# Reading a Nanobody Interface, Swap by Swap

The target is a hemerythrin family protein from Neptuniibacter.

Target sequence, numbered straight along the chain: MTITSELIWQDQQHQTLFQLIDEIKAEQVDLSTFTRLIDYAEHHFSLEELYMQQLNYPDYEAHFQAHNKFRNELLKMLDGHQEYTPELREMLASFLSEWLKRHIFGVDKRLEAYILASERK

Starting nanobody, numbered the same way: QVQLVESGGGLVQAGGSLRLSCAASGFTIGNHLAAWYRQAPGKEREWVAAIFGSLGSTKYADSVKGRFTISRDNAKNTVYLQMNSLKPEDTAVYYCYVLSSRFYWGQGTQVTVSA

Computed backbone of the complex, before any changes:
């Protein structure tokens, strides 16, 4: 079985994202756990963006705009009147888990399929 | 002491420029989300500009796009907001924000733009 190094790192980062998503579902999760997930998600997005550019990925713009939609929604949710309250915790947990899972099983799968189709080269 | 300290605010005429600085002490900004918010009298605080991630991806509110630039200097542990072509509508207290192990907020710096 041959797996490209780009596919391996994406899969490993997806596993890390799922682990962090599970951690934020705990009832007494503190802010630092959310921050670790947010930082890691942005790290993952940045590496995907660089890799898609290196590939000349045809759907780069649509994928990049999906990442920007995440960033925009996060900034709105963290607006300056928010403290770390139970309400914010619930909003962050719901947003992060649902958005990231949809992204991983949606647009990231399209990138994976593109990589696999080009693997013979 | 753990804090964010804004500086660089002041009174400026419309069309002028100001550069705000936000220096962190007691923690490292690094690649964490950093943002500038502002609050005009009688209004809710609103997001203005943000920088985050290892590549320093930036986003701007529509009202400031093309006029404001956020940047980060990790060697100085500082985030900046360059504000050009200022308008009276930009008058507000500007707050620096960093999302780290806690929400870090500065105490704010006043920007007043006269007609």
């Amino acid at each position: 079985m041959t797996i490209t190094s780009e596919l391996i790192w994406q899969d490993q980062q997806h596993q890390t994202l799922f682990q962090l998503i599970d951690e934020i579902k705990a009832e007494q999760v503190d802010l630092s756990t959310f921050t670790r997930l947010i930082d890691y998600a942005e790290h993952h997005f940045s590496l995907e963006e660089l890799y898609m550019q290196q590939l000349n990925y045809p759907d780069y713009e649509a994928h990049f705009q999906a990442h920007n939609k995440f960033r925009n929604e996060l900034l709105k949710m963290l607006d300056g009147h928010q403290e770390y309250t139970p309400e914010l915790r619930e909003m962050l947990a719901s947003f992060l888990s649902e958005w990231l899972k949809r992204h991983i099983f949606g647009v990231d799968k399209r990138l994976e399929a593109y990589i696999l189709a080009s693997e013979r080269k | 002491q753990v804090q964010l300290v804004e500086s660089g605010g002041g009174l400026v005429q419309a069309g002028g420029s100001l550069r705000l600085s936000c220096a962190a002490s007691g923690f490292t900004i690094g690649n964490h989300l950093a943002a500038w918010y502002r609050q005009a009298p009688g209004k809710e605080r609103e997001w203005v500009a943000a920088i985050f991630g290892s590549l320093g991806s930036t986003k701007y509110a529509d009202s400031v796009k093309g006029r404001f630039t956020i940047s980060r200097d990790n060697a100085k542990n500082t985030v900046y907001l360059q504000m050009n072509s200022l308008k009276p509508e930009d008058t507000a207290v500007y707050y620096c924000y960093v999302l780290s192990s806690r929400f870090y907020w500065g105490q704010g710096t006043q920007v007043t733009v006269s007609a």

Every structure here is a computed model, and every verdict on binding is a prediction drawn from how that modelled interface is judged, not a laboratory measurement.

## Trial 1: Phenylalanine 103 to aspartate

Phe103 sits in the nanobody's third CDR loop. What follows from swapping phenylalanine 103 to aspartate in the starting design?

Prediction: the variant is expected to be a much weaker binder, so the start remains the running best. Phe103 touches the target's Leu31, Leu78, Gln82, Glu83 and Leu88. The model cannot place Asp103 reliably, so its new contacts are unknown. A likely reason is that a small, charged side chain suits these leucines poorly, and it also brings a negative charge towards Glu83.

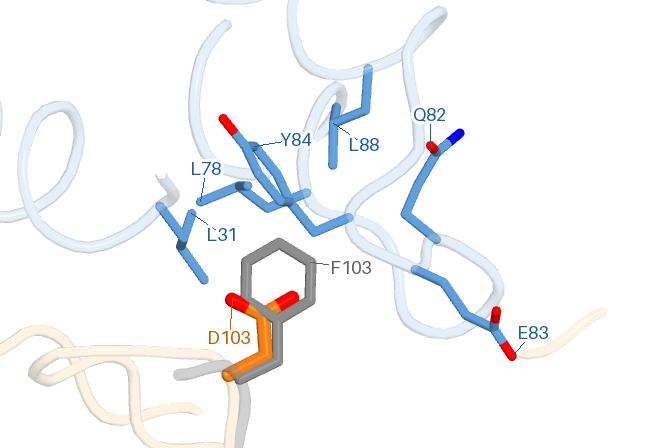
Close-up of phenylalanine 103 to aspartate, laid onto the earlier design's pose, with the old side chain in gray, the new one in orange and target residues including Leu31, Leu78, Glu83 and Leu88 in blue. In every panel, a dashed line is a polar contact in that particular model; some don't hold up in repeat predictions, and the text doesn't count them.

## Trial 2: Glycine 53 to lysine, leucine 99 to phenylalanine

Two swaps arrive together: glycine 53 to lysine in the second CDR loop and leucine 99 to phenylalanine in the third. How does the pair compare with the running best?

Prediction: a much weaker binder is expected, and neither swap is kept. Yet the modelled contacts grow. Gly53 only grazes the target's Glu42, while Lys53 hydrogen-bonds to His43. Leu99 touches Leu31 and Thr35; Phe99 adds Ile38 and Leu78. The binder's Leu55 does lose Leu50, but the contacts do not explain so large a drop, and the pair cannot be separated.

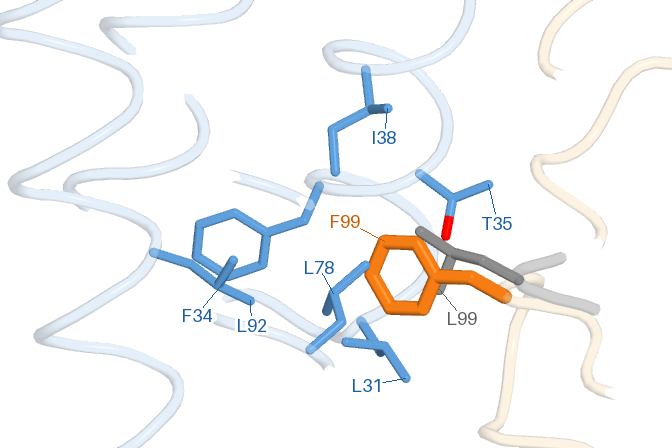
Close-up of leucine 99 to phenylalanine, with target residues including Leu31, Thr35, Ile38 and Leu78.

## Trial 3: Leucine 33 to tyrosine, phenylalanine 52 to tyrosine

Leu33 lies in the first CDR loop and Phe52 in the second. What if both become tyrosine?

Prediction: this double variant is expected to bind much more weakly, leaving the running best unchanged. In the running best, Leu33 rests against the target's Leu75, and Phe52 touches Glu42, Arg71 and Leu75. Neither new tyrosine has a dependable modelled position. Two added polar hydroxyls may sit badly near Leu75, but this trial cannot say which swap matters more.

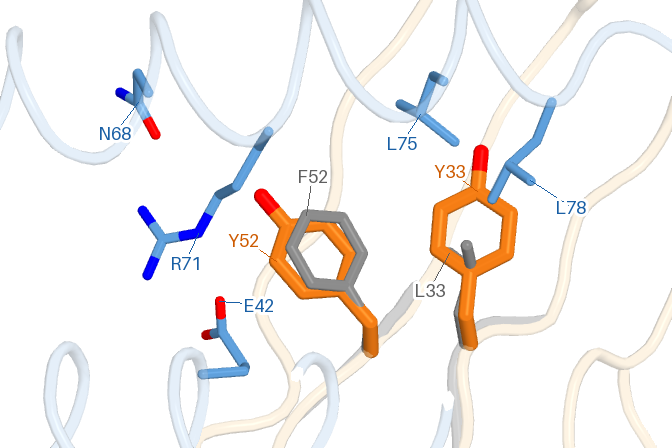
Close-up of phenylalanine 52 to tyrosine and leucine 33 to tyrosine, laid onto the earlier design's pose, with target residues including Glu42, Arg71 and Leu75.

## Trial 4: Phenylalanine 52 to tyrosine

Now phenylalanine 52 to tyrosine is tried alone. Does one extra hydroxyl on the ring change much?

Prediction: yes, it is expected to be a weaker binder, and phenylalanine stays. Tyr52 keeps the target's Glu42 and Arg71 but loses Leu75. Elsewhere, the binder's Ser57 gains a hydrogen bond to Glu42, which evidently does not make up the difference. The more polar ring is probably a poorer partner for the greasy Leu75.

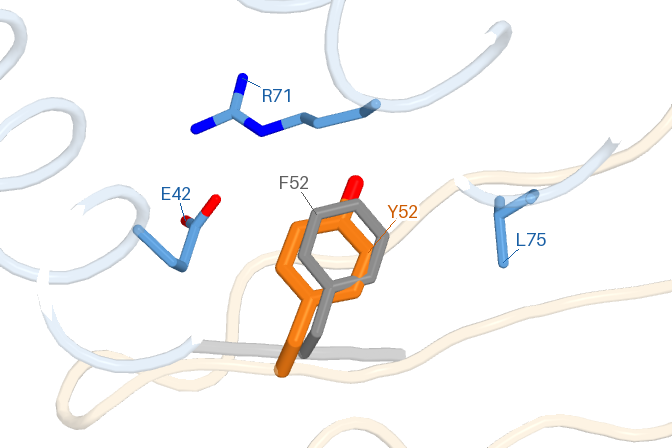
Close-up of phenylalanine 52 to tyrosine, with the target's Glu42, Arg71 and Leu75.

## Trial 5: Phenylalanine 52 to serine

The same position in the second CDR loop can also be made small. What does phenylalanine 52 to serine do?

Prediction: the result is expected to be a weaker binder than the running best, which stands. Where Phe52 meets the target's Glu42, Arg71 and Leu75, Ser52 only brushes Glu42. The binder's Leu55 also loses Leu50, although Ser57 gains a hydrogen bond to Glu42. Serine is probably too small and polar to replace the broad contact of the aromatic ring.

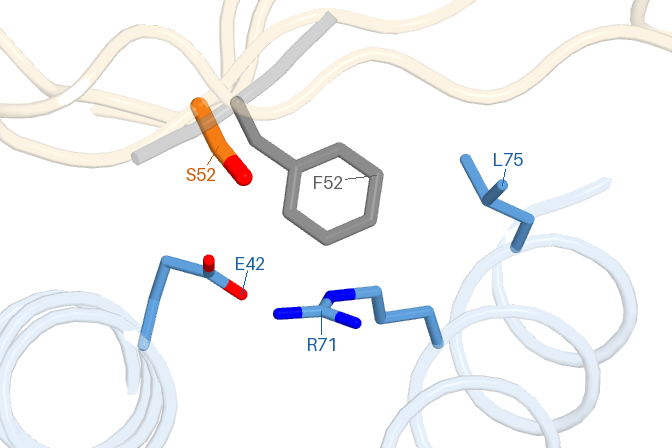
Close-up of phenylalanine 52 to serine, with the target's Glu42, Arg71 and Leu75.

## Trial 6: Histidine 32 to asparagine

His32, in the first CDR loop, is polar, and so is its replacement. Can asparagine stand in for it?

Prediction: histidine 32 to asparagine is expected to give a weaker binder, so histidine remains. His32 hydrogen-bonds to the target's Asp39; Asn32 holds no lasting contact with the target. The binder's Ser57 gains hydrogen bonds to Glu42 and Ser46, but the variant still falls behind. Asparagine is shorter than histidine, and may simply not reach Asp39.

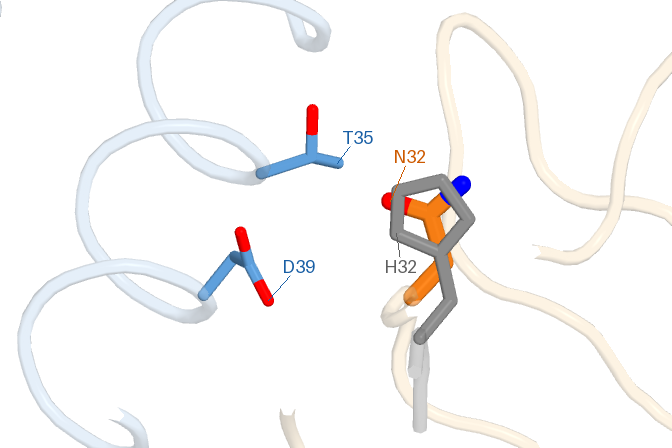
Close-up of histidine 32 to asparagine, with the target's Thr35 and Asp39.

## Trial 7: Leucine 55 to alanine

Leu55 is a greasy side chain in the second CDR loop. How much depends on its size when leucine 55 becomes alanine?

Prediction: very little, since the variant is expected to bind about as well as the running best. It is not carried forward. Leu55 touches the target's Ser46 and Leu50, while Ala55 only skims Ser46. Ser57 gains a hydrogen bond to Glu42, which may offset part of the loss.

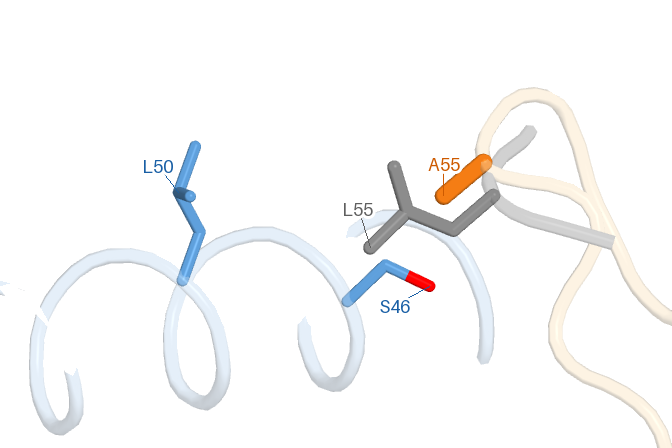
Close-up of leucine 55 to alanine, with the target's Ser46 and Leu50.

## Trial 8: Lysine 59 to arginine

Lys59, near the end of the second CDR loop, carries a positive charge. Does it matter if another positive side chain, arginine, takes its place?

Prediction: lysine 59 to arginine is expected to be a stronger binder, and it becomes the running best. Lys59 touches the target's Arg71, Asn72 and Leu75. Arg59 gives up Leu75, touches Asn68 and Arg71, and hydrogen-bonds to Asn72. Ser57 gains a hydrogen bond to Glu42, and Trp105 one to the backbone of Gln82. Arginine can form more hydrogen bonds than lysine, which plausibly suits the asparagines here.

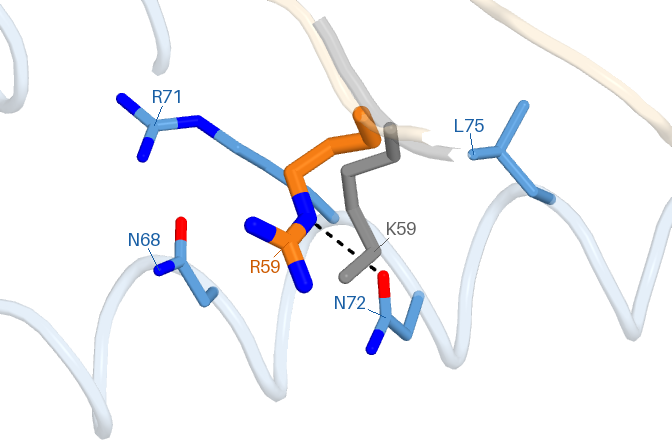
Close-up of lysine 59 to arginine, with the target's Asn68, Arg71, Asn72 and Leu75.

## Trial 9: Phenylalanine 52 to glutamate, glycine 53 to lysine

With Arg59 in place, two neighbours in the second CDR loop change together: phenylalanine 52 to glutamate and glycine 53 to lysine. Does this charged pair suit the site?

Prediction: a much weaker binder is expected, and the running best is unchanged. Phe52 had touched the target's Glu42, Arg71 and Leu75, and Gly53 had lightly met Glu42. Neither replacement can be placed with confidence. Putting Glu52 near Glu42 may cause repulsion, but the two swaps cannot be judged apart.

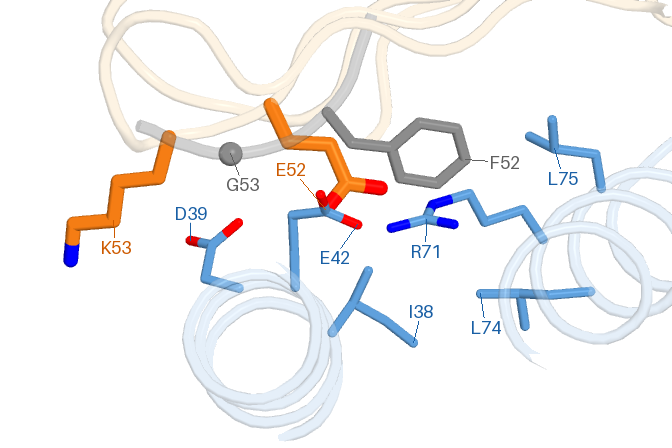
Close-up of phenylalanine 52 to glutamate and glycine 53 to lysine, with target residues including Glu42, Arg71 and Leu75.

## Trial 10: Leucine 99 to tyrosine, phenylalanine 103 to valine

In the third CDR loop, leucine 99 becomes tyrosine while phenylalanine 103 becomes valine. Can one side chain grow as the other shrinks?

Prediction: the pair is expected to be a much weaker binder, and neither swap is kept. Leu99 touches the target's Leu31; Phe103 reaches Leu31, Leu78, Gln82, Glu83, Tyr84 and Leu88. Both new side chains lack a trustworthy position. Valine is much smaller than phenylalanine and may fill the site poorly, though Tyr99 could be equally to blame.

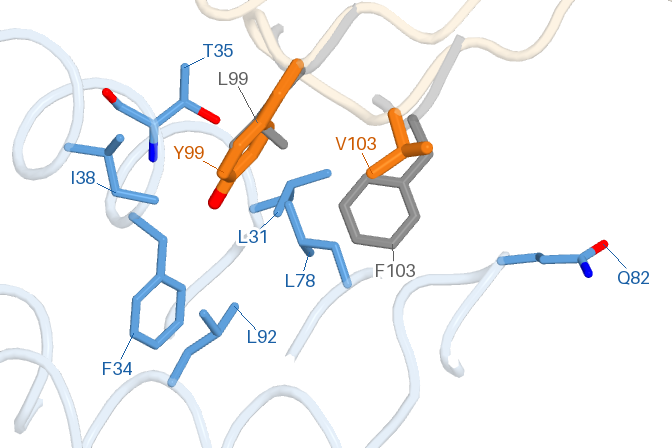
Close-up of phenylalanine 103 to valine and leucine 99 to tyrosine, laid onto the earlier design's pose, with target residues including Leu31, Leu78 and Gln82.

## Trial 11: Phenylalanine 52 to tyrosine, phenylalanine 103 to proline

Here phenylalanine 52 to tyrosine returns, joined by phenylalanine 103 to proline. What is the combined effect?

Prediction: binding is expected to be much weaker, so the running best holds. The old side chains meet Glu42, Arg71 and Leu75 from position 52, and Leu31, Leu78, Gln82, Glu83, Tyr84 and Leu88 from position 103. The model settles on no clear position for either new one. Proline is smaller and stiffens the backbone, a possible cause, but the trial does not isolate it.

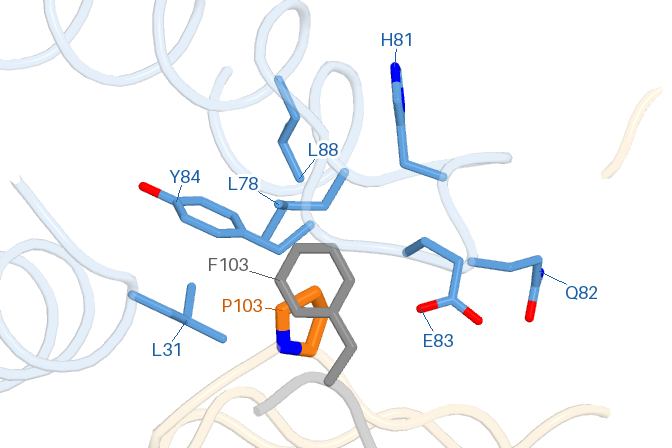
Close-up of phenylalanine 103 to proline, with target residues including Leu31, Leu78, Gln82, Glu83 and Leu88.

## Trial 12: Phenylalanine 103 to tyrosine

This swap, phenylalanine 103 to tyrosine, keeps the aromatic ring and adds a hydroxyl. Is that a small change here?

Prediction: no, it is expected to be a much weaker binder, and phenylalanine stays. Tyr103 still meets the target's Leu31, Gln82, Glu83, Tyr84 and Leu88, but loses Leu78. The binder's Trp105 also loses Gln82. The added polarity probably fits poorly beside the leucines, although the few lost contacts hardly account for the size of the fall.

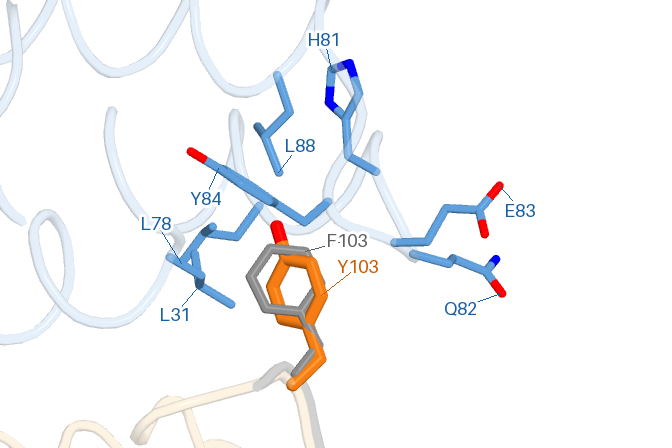
Close-up of phenylalanine 103 to tyrosine, with target residues including Leu31, Leu78, Gln82, Glu83 and Leu88.

## Trial 13: Leucine 33 to tyrosine

Leucine 33 to tyrosine, seen earlier in a pair, now stands alone in the first CDR loop. Where does it land?

Prediction: it is expected to be a weaker binder, and leucine is retained. Tyr33 still touches the target's Leu75, but its neighbours suffer. Tyr37 loses a hydrogen bond to the backbone of Leu75, Trp47 loses one from its own backbone to Asp79, and Ala50 loses Leu75. New hydrogen bonds, from Ser54 to His43 and from Trp105 to the backbone of His81, do not compensate. Tyrosine's greater bulk may disturb the surroundings.

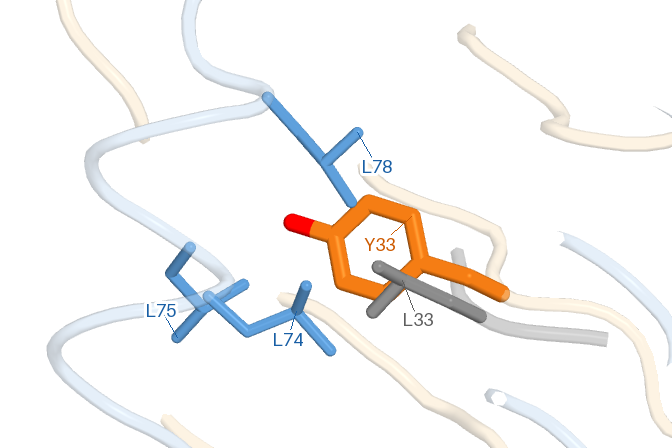
Close-up of leucine 33 to tyrosine, with the target's Leu74, Leu75 and Leu78.

## Trial 14: Serine 100 to tyrosine

Ser100, in the third CDR loop, hydrogen-bonds to the target's Thr35 through its own backbone. Is the side chain then free to become tyrosine?

Prediction: serine 100 to tyrosine is expected to be a weaker binder, so serine stays. The backbone hydrogen bond to Thr35 survives, and the large new side chain adds no listed contact of its own. Nearby, the binder's Tyr97 loses Leu78. Extra bulk may crowd the loop.

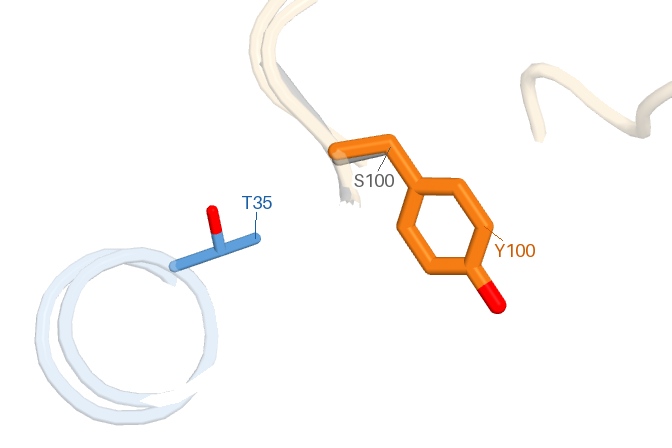
Close-up of serine 100 to tyrosine, with the target's Thr35.

## Trial 15: Leucine 55 to glycine

Position 55 comes up again, this time with no side chain at all. What does leucine 55 to glycine do beside Arg59?

Prediction: it is expected to be a stronger binder, and it joins Arg59 in the running best. Leu55 touches the target's Ser46 and Leu50; Gly55 just grazes Ser46. Other contacts go too: Tyr37's hydrogen bond to the backbone of Leu75, the one from Trp47's backbone to Asp79, and Tyr97's touch on Leu78. The contacts therefore do not explain the gain. Glycine does make a loop more flexible, which might help.

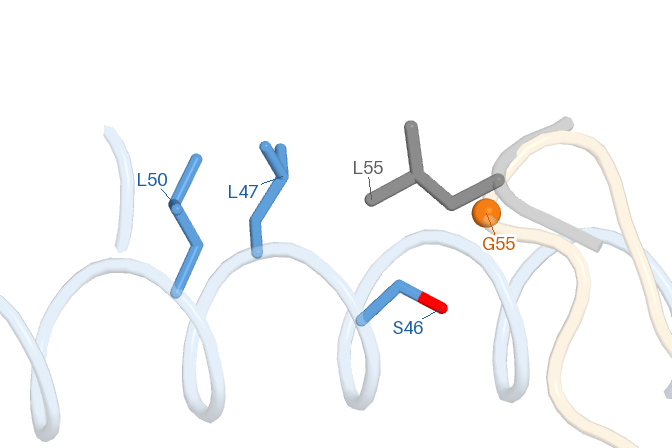
Close-up of leucine 55 to glycine, with the target's Ser46, Leu47 and Leu50.

## Trial 16: Phenylalanine 52 to aspartate

Phe52 still meets the target's Glu42, Arg71 and Leu75. Could phenylalanine 52 to aspartate make use of Arg71 instead?

Prediction: the variant is expected to be a much weaker binder, and the running best stays put. Asp52 has no well-defined modelled position, so no pairing with Arg71 can be claimed. The likely trouble is the loss of a large greasy surface, with a negative charge placed near Glu42.

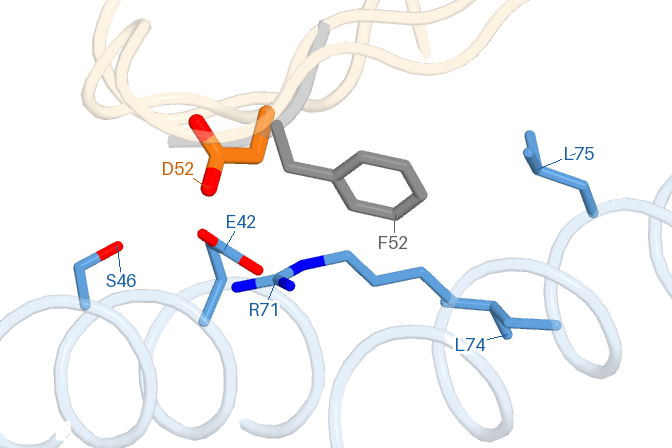
Close-up of phenylalanine 52 to aspartate, laid onto the earlier design's pose, with target residues including Glu42, Arg71 and Leu75.

## Trial 17: Tyrosine 97 to phenylalanine, phenylalanine 103 to leucine

Two swaps fall in the third CDR loop: tyrosine 97 to phenylalanine removes a hydroxyl, and phenylalanine 103 to leucine trades a ring for a branched chain. How do they fare together?

Prediction: the pair is expected to be a stronger binder, and both swaps join the running best. Tyr97 had only a faint touch on the target's Leu78, which Phe97 meets properly. Leu103 keeps Leu31, Gln82, Glu83 and Leu88, gains His81 and drops Tyr84. Tyr37 regains its hydrogen bond to the backbone of Leu75, and Arg45 forms a salt bridge with Asp79, while Arg59 loses Leu75. Both new side chains are nonpolar, which plausibly suits the leucines, but the credit cannot be divided.

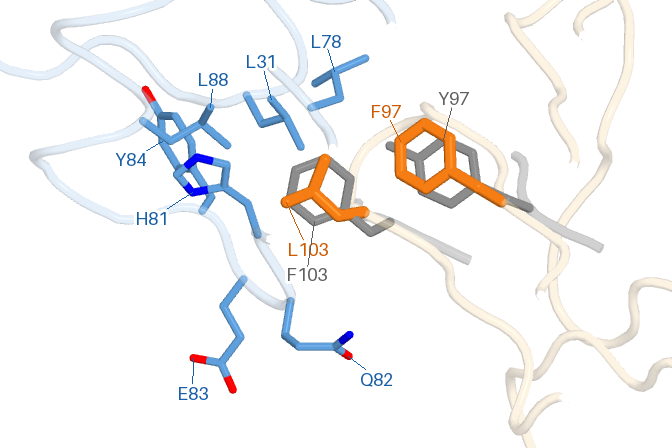
Close-up of phenylalanine 103 to leucine and tyrosine 97 to phenylalanine, with target residues including Leu31, Leu78, His81, Gln82 and Leu88.

## Trial 18: Phenylalanine 52 to tyrosine, arginine 59 to lysine

Two second-loop positions change at once: phenylalanine 52 to tyrosine and arginine 59 back to lysine. What becomes of the running best?

Prediction: a weaker binder is expected, and neither swap is kept. Tyr52 holds the target's Glu42 and Arg71 but loses Leu75. Lys59 keeps only Asn68, giving up Arg71 and the hydrogen bond to Asn72, and Trp47 loses Asn72. Added polarity at 52 and fewer hydrogen-bonding options at 59 may both contribute, in unknown shares.

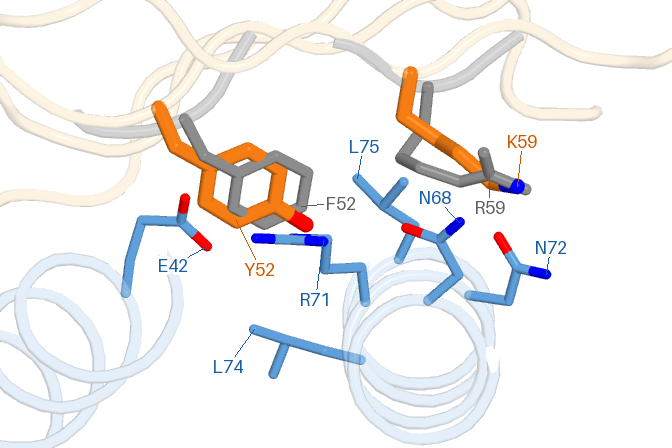
Close-up of phenylalanine 52 to tyrosine and arginine 59 to lysine, with target residues including Glu42, Arg71, Asn72 and Leu75.

## The overall best

The best design is the one standing after trial 17. It carries arginine 59, glycine 55, phenylalanine 97 and leucine 103, and is predicted to be a much stronger binder than the start.

Final nanobody sequence: QVQLVESGGGLVQAGGSLRLSCAASGFTIGNHLAAWYRQAPGKEREWVAAIFGSGGSTRYADSVKGRFTISRDNAKNTVYLQMNSLKPEDTAVYYCFVLSSRLYWGQGTQVTVSA

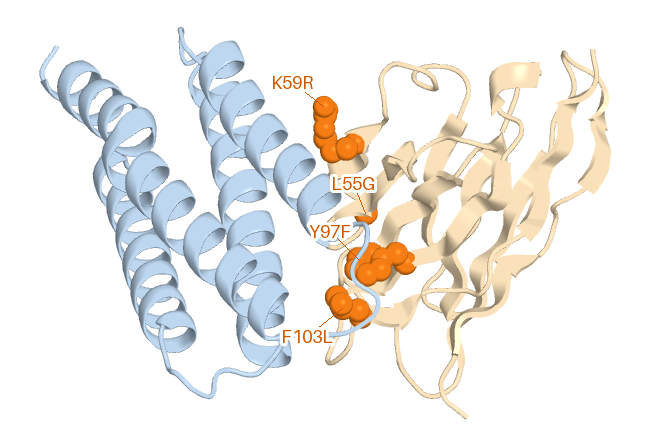
The whole final complex, with the target in pale blue, the binder in pale orange and the side chains that differ from the start as orange spheres.

## What this target wants from a binder

The predictions favor a greasy centre framed by selective polar contacts. At position 52, keep phenylalanine against the target's Glu42, Arg71 and Leu75: tyrosine, serine and aspartate are each predicted to be weaker alone, and glutamate fails in a pair. At 33, leucine against Leu75 is favored over tyrosine.

In the third CDR loop, position 103 wants a nonpolar side chain of good size near Leu31 and Leu88. Phenylalanine serves early on, and leucine serves alongside Phe97. Aspartate and tyrosine are much weaker alone in the predictions; valine and proline are seen only in poor pairs. Phenylalanine at 97 looks suitable beside Leu78, though it is tested only with Leu103. Leucine at 99 is the safe choice, but both swaps there came with others. Position 100 favors small serine, whose backbone bonds to Thr35.

Among polar positions, histidine 32 suits Asp39 better than asparagine does, and arginine 59 suits Asn68 and Asn72 better than lysine. Position 55 needs no large side chain: alanine is neutral and glycine favorable. Arg45, Tyr37 and Ser57 also make polar contacts in the final model, but no swap tests them.

Avoid negative charge at 52 and 103, and avoid assuming that a lone hydroxyl is harmless on a buried-looking ring. Be wary, too, of counting contacts: trial 2 gains some and is predicted to be much weaker, while trial 15 loses some and is predicted to be stronger.